# Designing a minibinder against a DUF433 protein

The target is a bacterial DUF433 domain-containing protein.

Target sequence: MRGERRFLSPFLRRRVVVTTTVNELLIAFDALPPADQQQVGAEIVRRSAAAEAPPLREDVSGALRVGGSRVLLELVIRAFQDGATPETIVQRYSTLALADVYAAIAYYLHHRDEVEEYLARREQKAEEVRRRIESEQGNLADIRARLLARRQA

Starting binder sequence: DDDDIDEIEADLQKLLSLVSPILPYYEIDPEEVLKKIKKKYKSPKDLIEVIWKLIEIIESFLSNGGKGEEGLEKFLEELE

Here is the predicted structure of the unmutated complex.
């Protein structure tokens, strides 16, 4: 549908600027005999039609969520990278469907560079938020102290 | 005890403001979430347990690089 490295993310979706690699492929395709061009076209259609859309939903800020759940893609993929099976992941996040977890992992394995760039951006965002919360540690400590005093009284 | 409800609600609102940036694309509205919390949890004792859960989420986020996000997602799903 569009040239490129796009999955459901905006940074991959766009106006199609044909990269050098894609341009080289198109030059080679143009040089093929018509019968070979037809065969390549049929194979691309077959691959696209056989691929189901990944069960990922992008919200307004670009975060990807799995299936019909609120579970973030990075939570599923990080658990997988730590050795969790899809069945274990569903036990951790009971709103996930097992099929969606398998499909999300399969999508990651087919699009490693793109998903790892996405994961890196999510980690940078998490670090920014962590620093912000750390600047509020005094307020958190005050609340915690009042709650502990209630338990001891 | 009785004099604590205003303090409990103030603490809840402060904690909800602290967790709001964890999920920035939703822009958690602390007042709307507080309304949902008060609809679901009626007693001051239950509200205090919600405060503890929010504290645990924040502390998990600070110590475990993103696991607070998981806890916050589950918390918000329970309110819906």
């Amino acid at each position: 549908m569009r040239g490129e490295r796009r999955f459901l993310s905006p940074f991959l979706r766009r106006r199609v600027v044909v990269t050098t690699t894609v341009n080289e492929l198109l030059i080679a395709f143009d040089a093929l005999p018509p019968a070979d061009q037809q065969q390549v076209g049929a194979e691309i259609v077959r691959r696209s039609a056989a691929a189901e859309a990944p069960p990922l939903r992008e919200d307004v800020s670009g975060a990807l969520r799995v299936g019909g759940s609120r579970v973030l893609l990075e939570l599923v993929i990080r658990a997988f990278q730590d050795g969790a099976t899809p069945e274990t992941i569903v036990q951790r996040y009971s709103t996930l469907a097992l099929a969606d977890v398998y499909a999300a992992i399969a999508y990651y394995l087919h699009h490693r560079d793109e998903v790892e760039e996405y994961l890196a951006r999510r980690e940078q965002k998490a670090e920014e938020v962590r620093r912000r919360i750390e600047s509020e540690q005094g307020n958190l400590a005050d609340i915690r102290a009042r709650l502990l005093a209630r338990r001891q009284a | 005890d009785d004099d604590d409800i205003d303090e409990i609600e103030a603490d809840l609102q402060k904690l909800l403001s602290l967790v709001s940036p964890i999920l920035p694309y939703y822009e958690i509205d602390p007042e709307e979430v507080l309304k949902k919390i008060k609809k679901k949890y009626k007693s001051p004792k239950d509200l205090i347990e919600v405060i503890w859960k929010l504290i645990e989420i924040i502390e998990s986020f600070l110590s475990n690089g993103g696991k607070g996000e998981e806890g916050l997602e589950k918390f918000l799903e329970e309110l819906e």

Every structure and binding effect described here is a computer prediction, not a measurement.

1. What does P21S/F61Y/E70D do to the starting binder? Predicted affinity decreases. Originally, binder Pro21 rests on target Val129 and Arg132, Phe61 lies against Ala126, Val129, Arg130 and Ile133, and Glu70 hydrogen-bonds to target Tyr93. The variant cannot be placed reliably, so no single swap can be blamed.

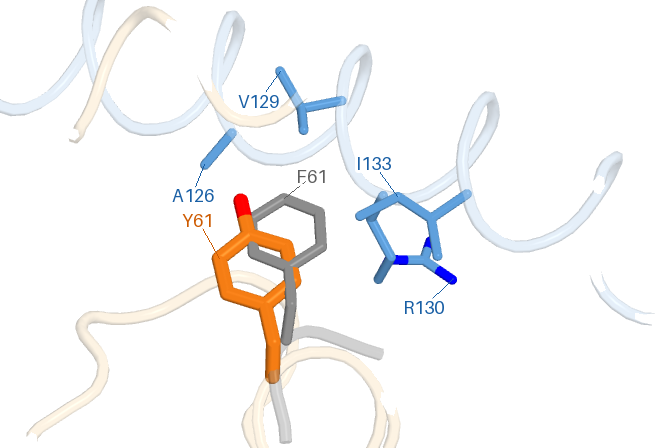
F61Y beside target Ala126, Val129, Arg130 and Ile133, with the old side chain gray, the new one orange and target residues blue. Here and below, any dashes link polar atoms that lie close in one sampled model; the text counts only contacts that most of the models share.

2. How does Y26M fare? Predicted affinity is about the same. In the binder's first helix, Tyr26 only grazes target Arg65 and Arg70, while methionine settles against Arg70. The starting design stays the incumbent, the best so far.

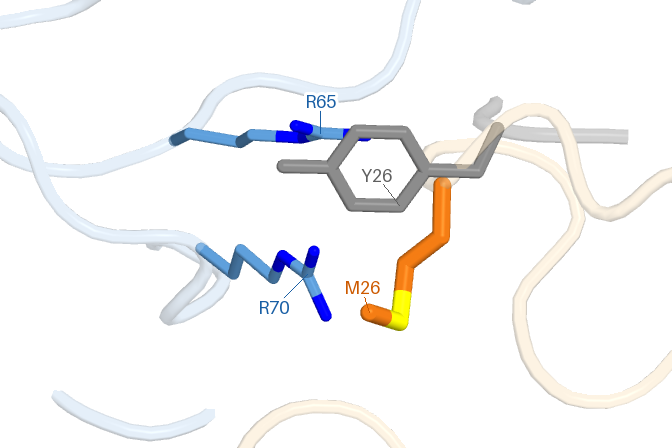
Y26M near target Arg65 and Arg70, with the old binder overlaid on the new pose.

3. What about L15F/Y26R/L62K? The combination is computed to be unfavorable. Binder Leu15 touches target Ile143 and Leu62 touches Arg130, Ile133 and Glu134, but the variant has no dependable pose to compare. Adding positive charges near target arginines is one possible cause.

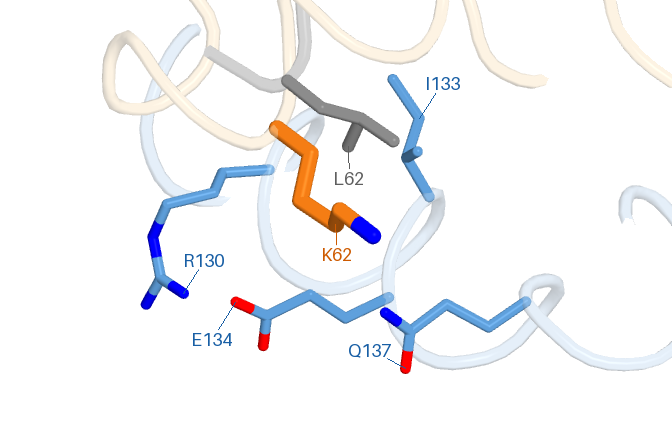
L62K with target Arg130, Ile133, Glu134 and Gln137.

4. Does I51A, in the binder's third helix, make a difference? Predicted affinity hardly moves. Alanine still reaches target Leu147, as isoleucine does, which suggests that this contact needs little bulk. The incumbent keeps Ile51.

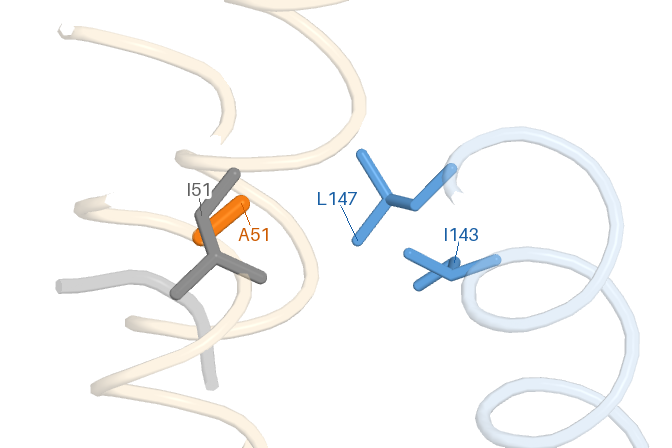
I51A with target Ile143 and Leu147.

5. What happens next door with W52L? Predicted affinity increases sharply. Leucine meets the same target residues as tryptophan: Arg144, Leu147, Leu148 and Arg151. Elsewhere, binder Glu7 and Ile48 gain packing against target Arg150 and Leu18 gains a backbone hydrogen bond with target Arg132, although Leu15 and Ile58 lose contacts. The smaller side chain may let the helices seat better. This variant becomes the incumbent.

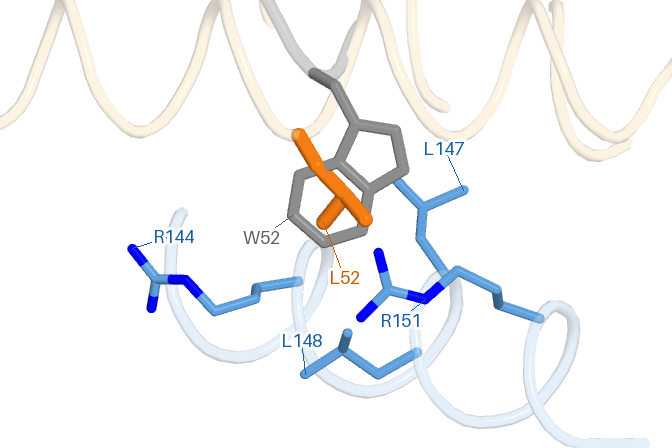
W52L among target Arg144, Leu147, Leu148 and Arg151.

6. How does E59N/E69D/E73L compare? Predicted affinity is much lower. Binder Glu59 and Glu73 give up salt bridges to target Arg144 and Arg65, respectively, and the shorter Asp69 loses the packing Glu69 has on target Leu72 and Leu75. Any of these losses could contribute.

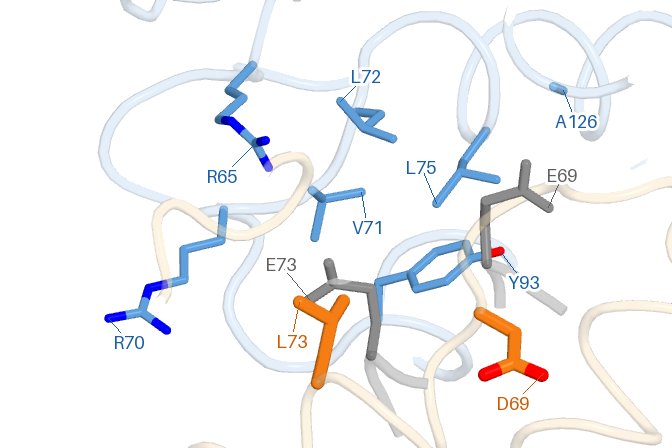
E73L and E69D near target Arg65, Arg70, Leu72, Leu75 and Tyr93.

7. What comes of L52G/I55M/E73D? The set is computed to be strongly unfavorable. Glycine leaves the target patch around Leu147 almost uncovered, and Asp73 makes no salt bridge to target Arg65, though Met55 adds contact with target Leu140. Glycine also tends to destabilize helices, making it a plausible but unproven culprit.

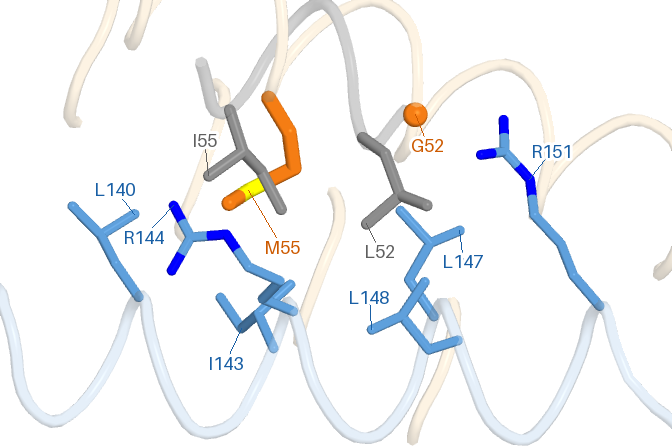
I55M and L52G facing target Leu140, Ile143, Arg144, Leu147, Leu148 and Arg151.

8. What is the effect of K14Q/E27N/I55V? Predicted affinity increases. Binder Gln14 keeps lysine's contact with target Ile143 and adds a hydrogen bond to Arg146. In the loop, Asn27 still touches target Asp59 without glutamate's like charge, but gives up a salt bridge to Arg65. Val55 makes lighter contact than isoleucine. Relief of charge repulsion may explain the gain, though no swap is tested alone. All three are carried into the new incumbent.

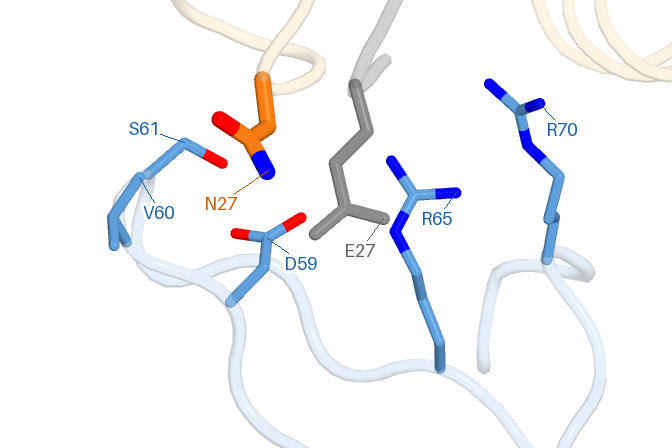
E27N near target Asp59, Val60, Ser61, Arg65 and Arg70.

9. Where does N64Q/L76F/E77Y lead? Predicted affinity decreases steeply. All three original binder residues sit at the fringe of the interface. Tyr77 gains packing on target Thr95, while Gln64 and Phe76 find no lasting partner. Hydrogen bonds from binder Leu18 and Tyr25 also vanish, so the cost may arise far from the swaps.

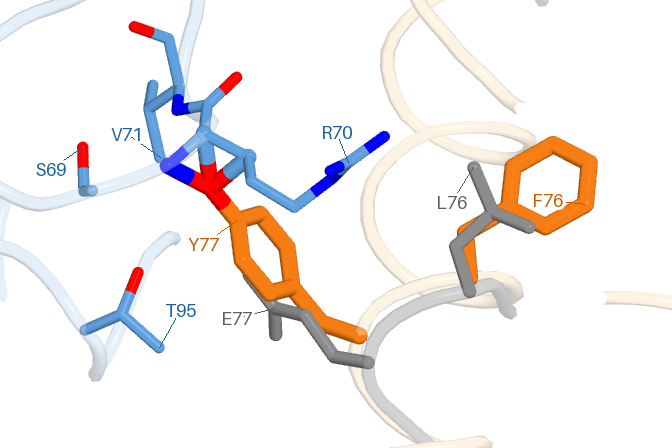
E77Y and L76F near target Ser69, Arg70, Val71 and Thr95.

10. Does Y25F, which removes one hydroxyl, change anything? Predicted affinity is lower. Binder Tyr25 packs against target Lys125 and Val129, hydrogen-bonds to Glu128 and has a backbone hydrogen bond with Arg122. Phenylalanine touches more of this surface but makes neither bond, suggesting that the polar contacts are worth more than extra packing.

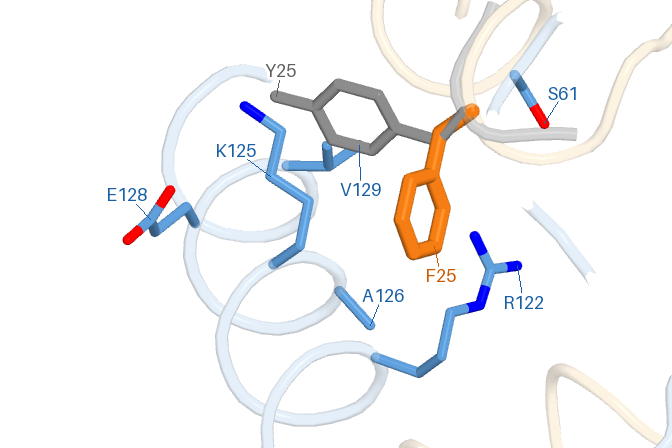
Y25F with target Arg122, Lys125, Ala126, Glu128 and Val129.

11. And P21N/E59M/L76I? Predicted affinity is essentially unchanged. Binder Asn21 adds a backbone hydrogen bond with target Arg132, Met59 trades the Arg144 salt bridge for packing on Leu140, and Ile76 leans on target Arg70. Gains and losses may cancel, and the incumbent stays.

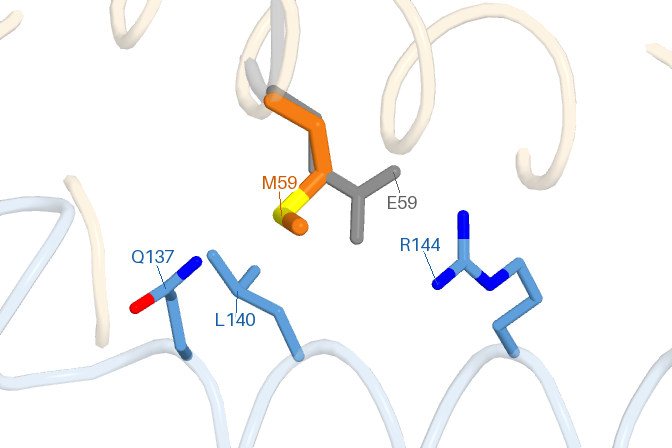
E59M near target Gln137, Leu140 and Arg144.

12. What does V55M/F61M/E73K bring? Predicted affinity decreases substantially, and the binder shifts on the target. Met55 fits more closely against target Leu140, Ile143 and Arg144, but Met61 loses phenylalanine's hold on Val129 and Ile133. Lys73 loses glutamate's salt bridge to target Arg70, as one would expect from reversing the charge.

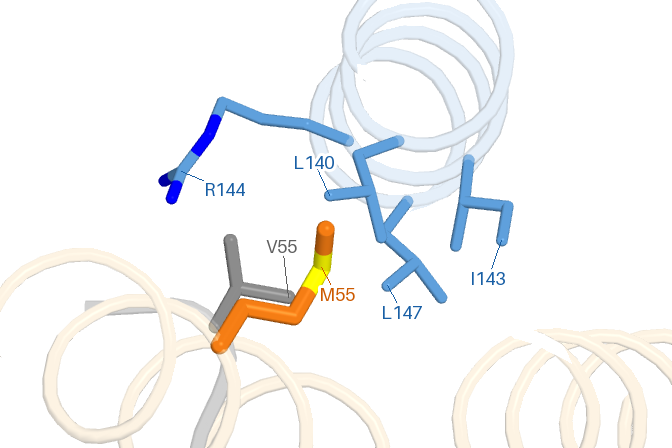
V55M with target Leu140, Ile143, Arg144 and Leu147, with the old binder overlaid on the new pose.

13. How does F61V do on its own? It is computed to be highly unfavorable. Valine keeps contact with target Ile133 and picks up Arg130, but no longer reaches Val129. The hydrogen bond from binder Tyr25 to target Glu128 also disappears. Being hydrophobic seems insufficient here, and phenylalanine's size and flat shape probably matter.

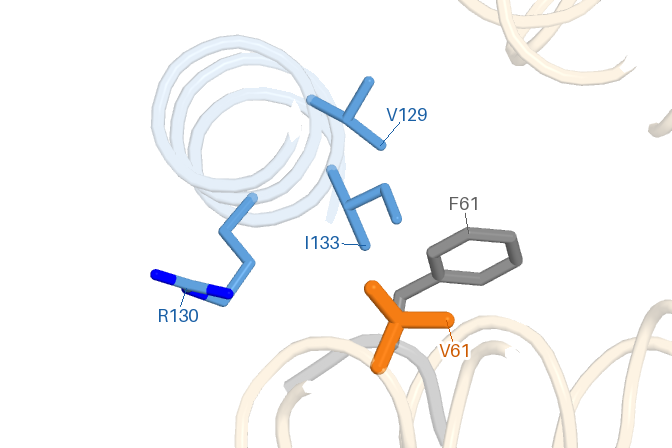
F61V against target Val129, Arg130 and Ile133.

14. What about E59N alone? Predicted affinity holds steady. The salt bridge to target Arg144 goes, and asparagine merely brushes Ile133, Gln137 and Leu140. That bridge looks dispensable, which points to the swaps at binder positions 69 and 73 as the likelier trouble in variant 6. The incumbent is retained.

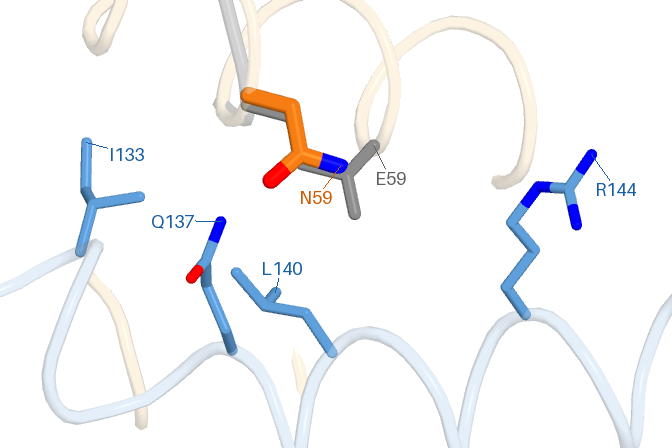
E59N near target Ile133, Gln137, Leu140 and Arg144.

15. Does L76K, in the binder's fourth helix, matter? Predicted affinity is far lower. Leucine only skims target Arg70 and lysine has no stable contact, so the local contacts do not explain the drop. Backbone hydrogen bonds at binder Tyr25 and Tyr26 are lost, hinting at an indirect effect on the binder's shape or seating.

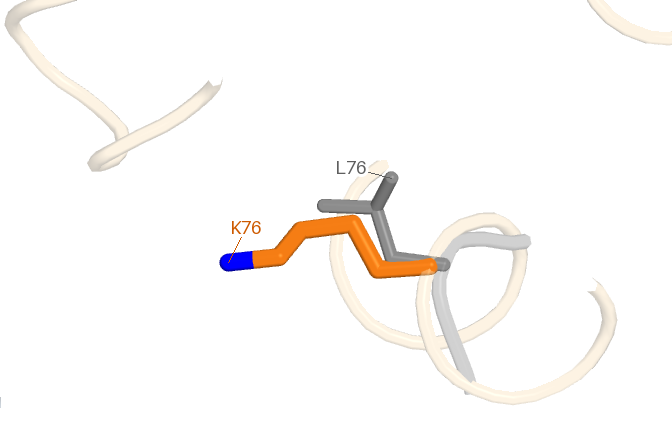
L76K, with the old binder overlaid on the new pose and no target residue close enough to draw.

16. How does D11R/E49P/N64Y turn out? Predicted affinity stays roughly level. Binder Arg11 gives up aspartate's salt bridges to target Arg146 and Arg150, and packs on Ile143, Arg146 and Leu147 despite the like charge. Pro49 loses glutamate's bridge to target Arg151, while Tyr64 gains contact with Arg130. New packing may offset the lost charge pairs. None of these swaps is kept.

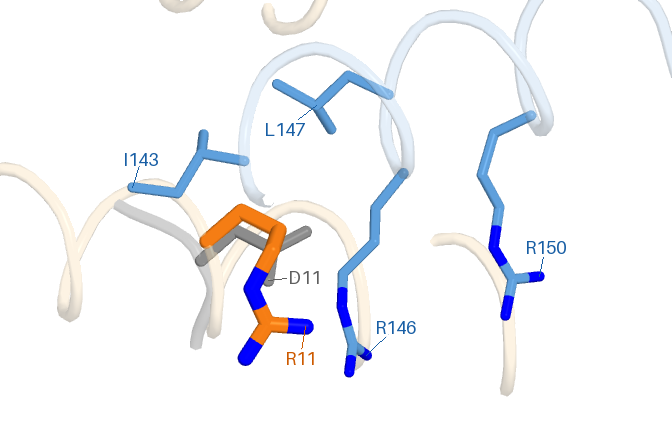
D11R among target Ile143, Arg146, Leu147 and Arg150.

17. What does Y26E do? Predicted affinity decreases markedly. In the incumbent, unlike the starting design, binder Tyr26 packs on target Leu72 and Val129 and has a backbone hydrogen bond with Arg65. Glutamate loses these contacts and puts a negative charge near target Asp59. Since methionine is tolerated in the starting design, charge and lost nonpolar contact are likelier causes than the missing ring itself.

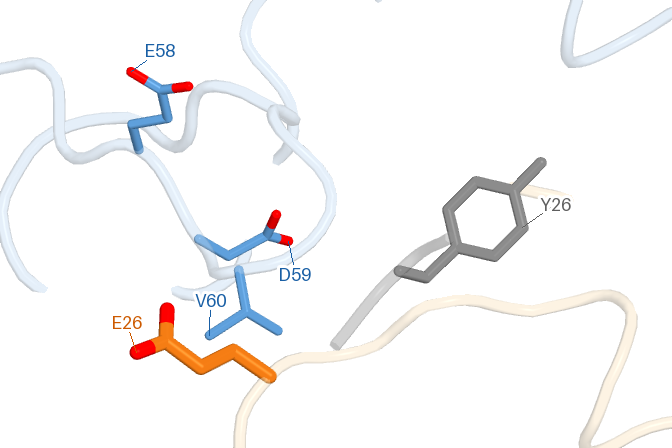
Y26E near target Glu58, Asp59 and Val60, with the old binder overlaid on the new pose.

The best design overall is variant 8, which carries K14Q/E27N/W52L/I55V. Its predicted affinity is far higher than that of the starting binder, and its interface is modelled with confidence.

Final binder sequence: DDDDIDEIEADLQQLLSLVSPILPYYNIDPEEVLKKIKKKYKSPKDLIEVILKLVEIIESFLSNGGKGEEGLEKFLEELE

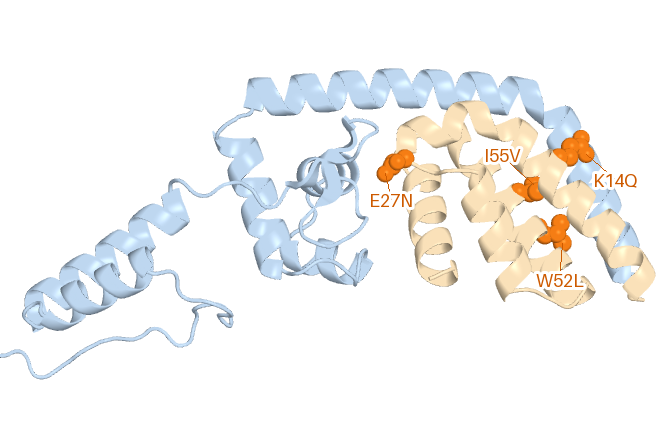
The final complex, with the target pale blue, the binder pale orange and the side chains that differ from the start as orange spheres.

So what does this target want? The predictions favor a binder that covers the target's nonpolar residues from Val129 to Leu148 with well-fitted side chains. Single swaps give the clearest guidance: leucine over tryptophan at binder position 52, facing target Leu147 and Leu148; phenylalanine over valine at 61, against Val129 and Ile133; and tyrosine at 25, where it can hydrogen-bond to Glu128. Binder positions 26 and 76 appear to prefer uncharged, hydrophobic residues.

Grouped swaps give more tentative support to neutral polar residues at binder positions 14 and 27, and to keeping Glu73 near target Arg65 and Arg70, since every variant that replaces it has lower predicted affinity. Positions 51 and 59 look forgiving, and not every salt bridge to the target's arginines seems necessary. The predictions argue against shrinking binder Phe61, removing the Tyr25 hydroxyl, putting lysine at 76 or placing an acid near target Asp59, and probably against glycine at 52.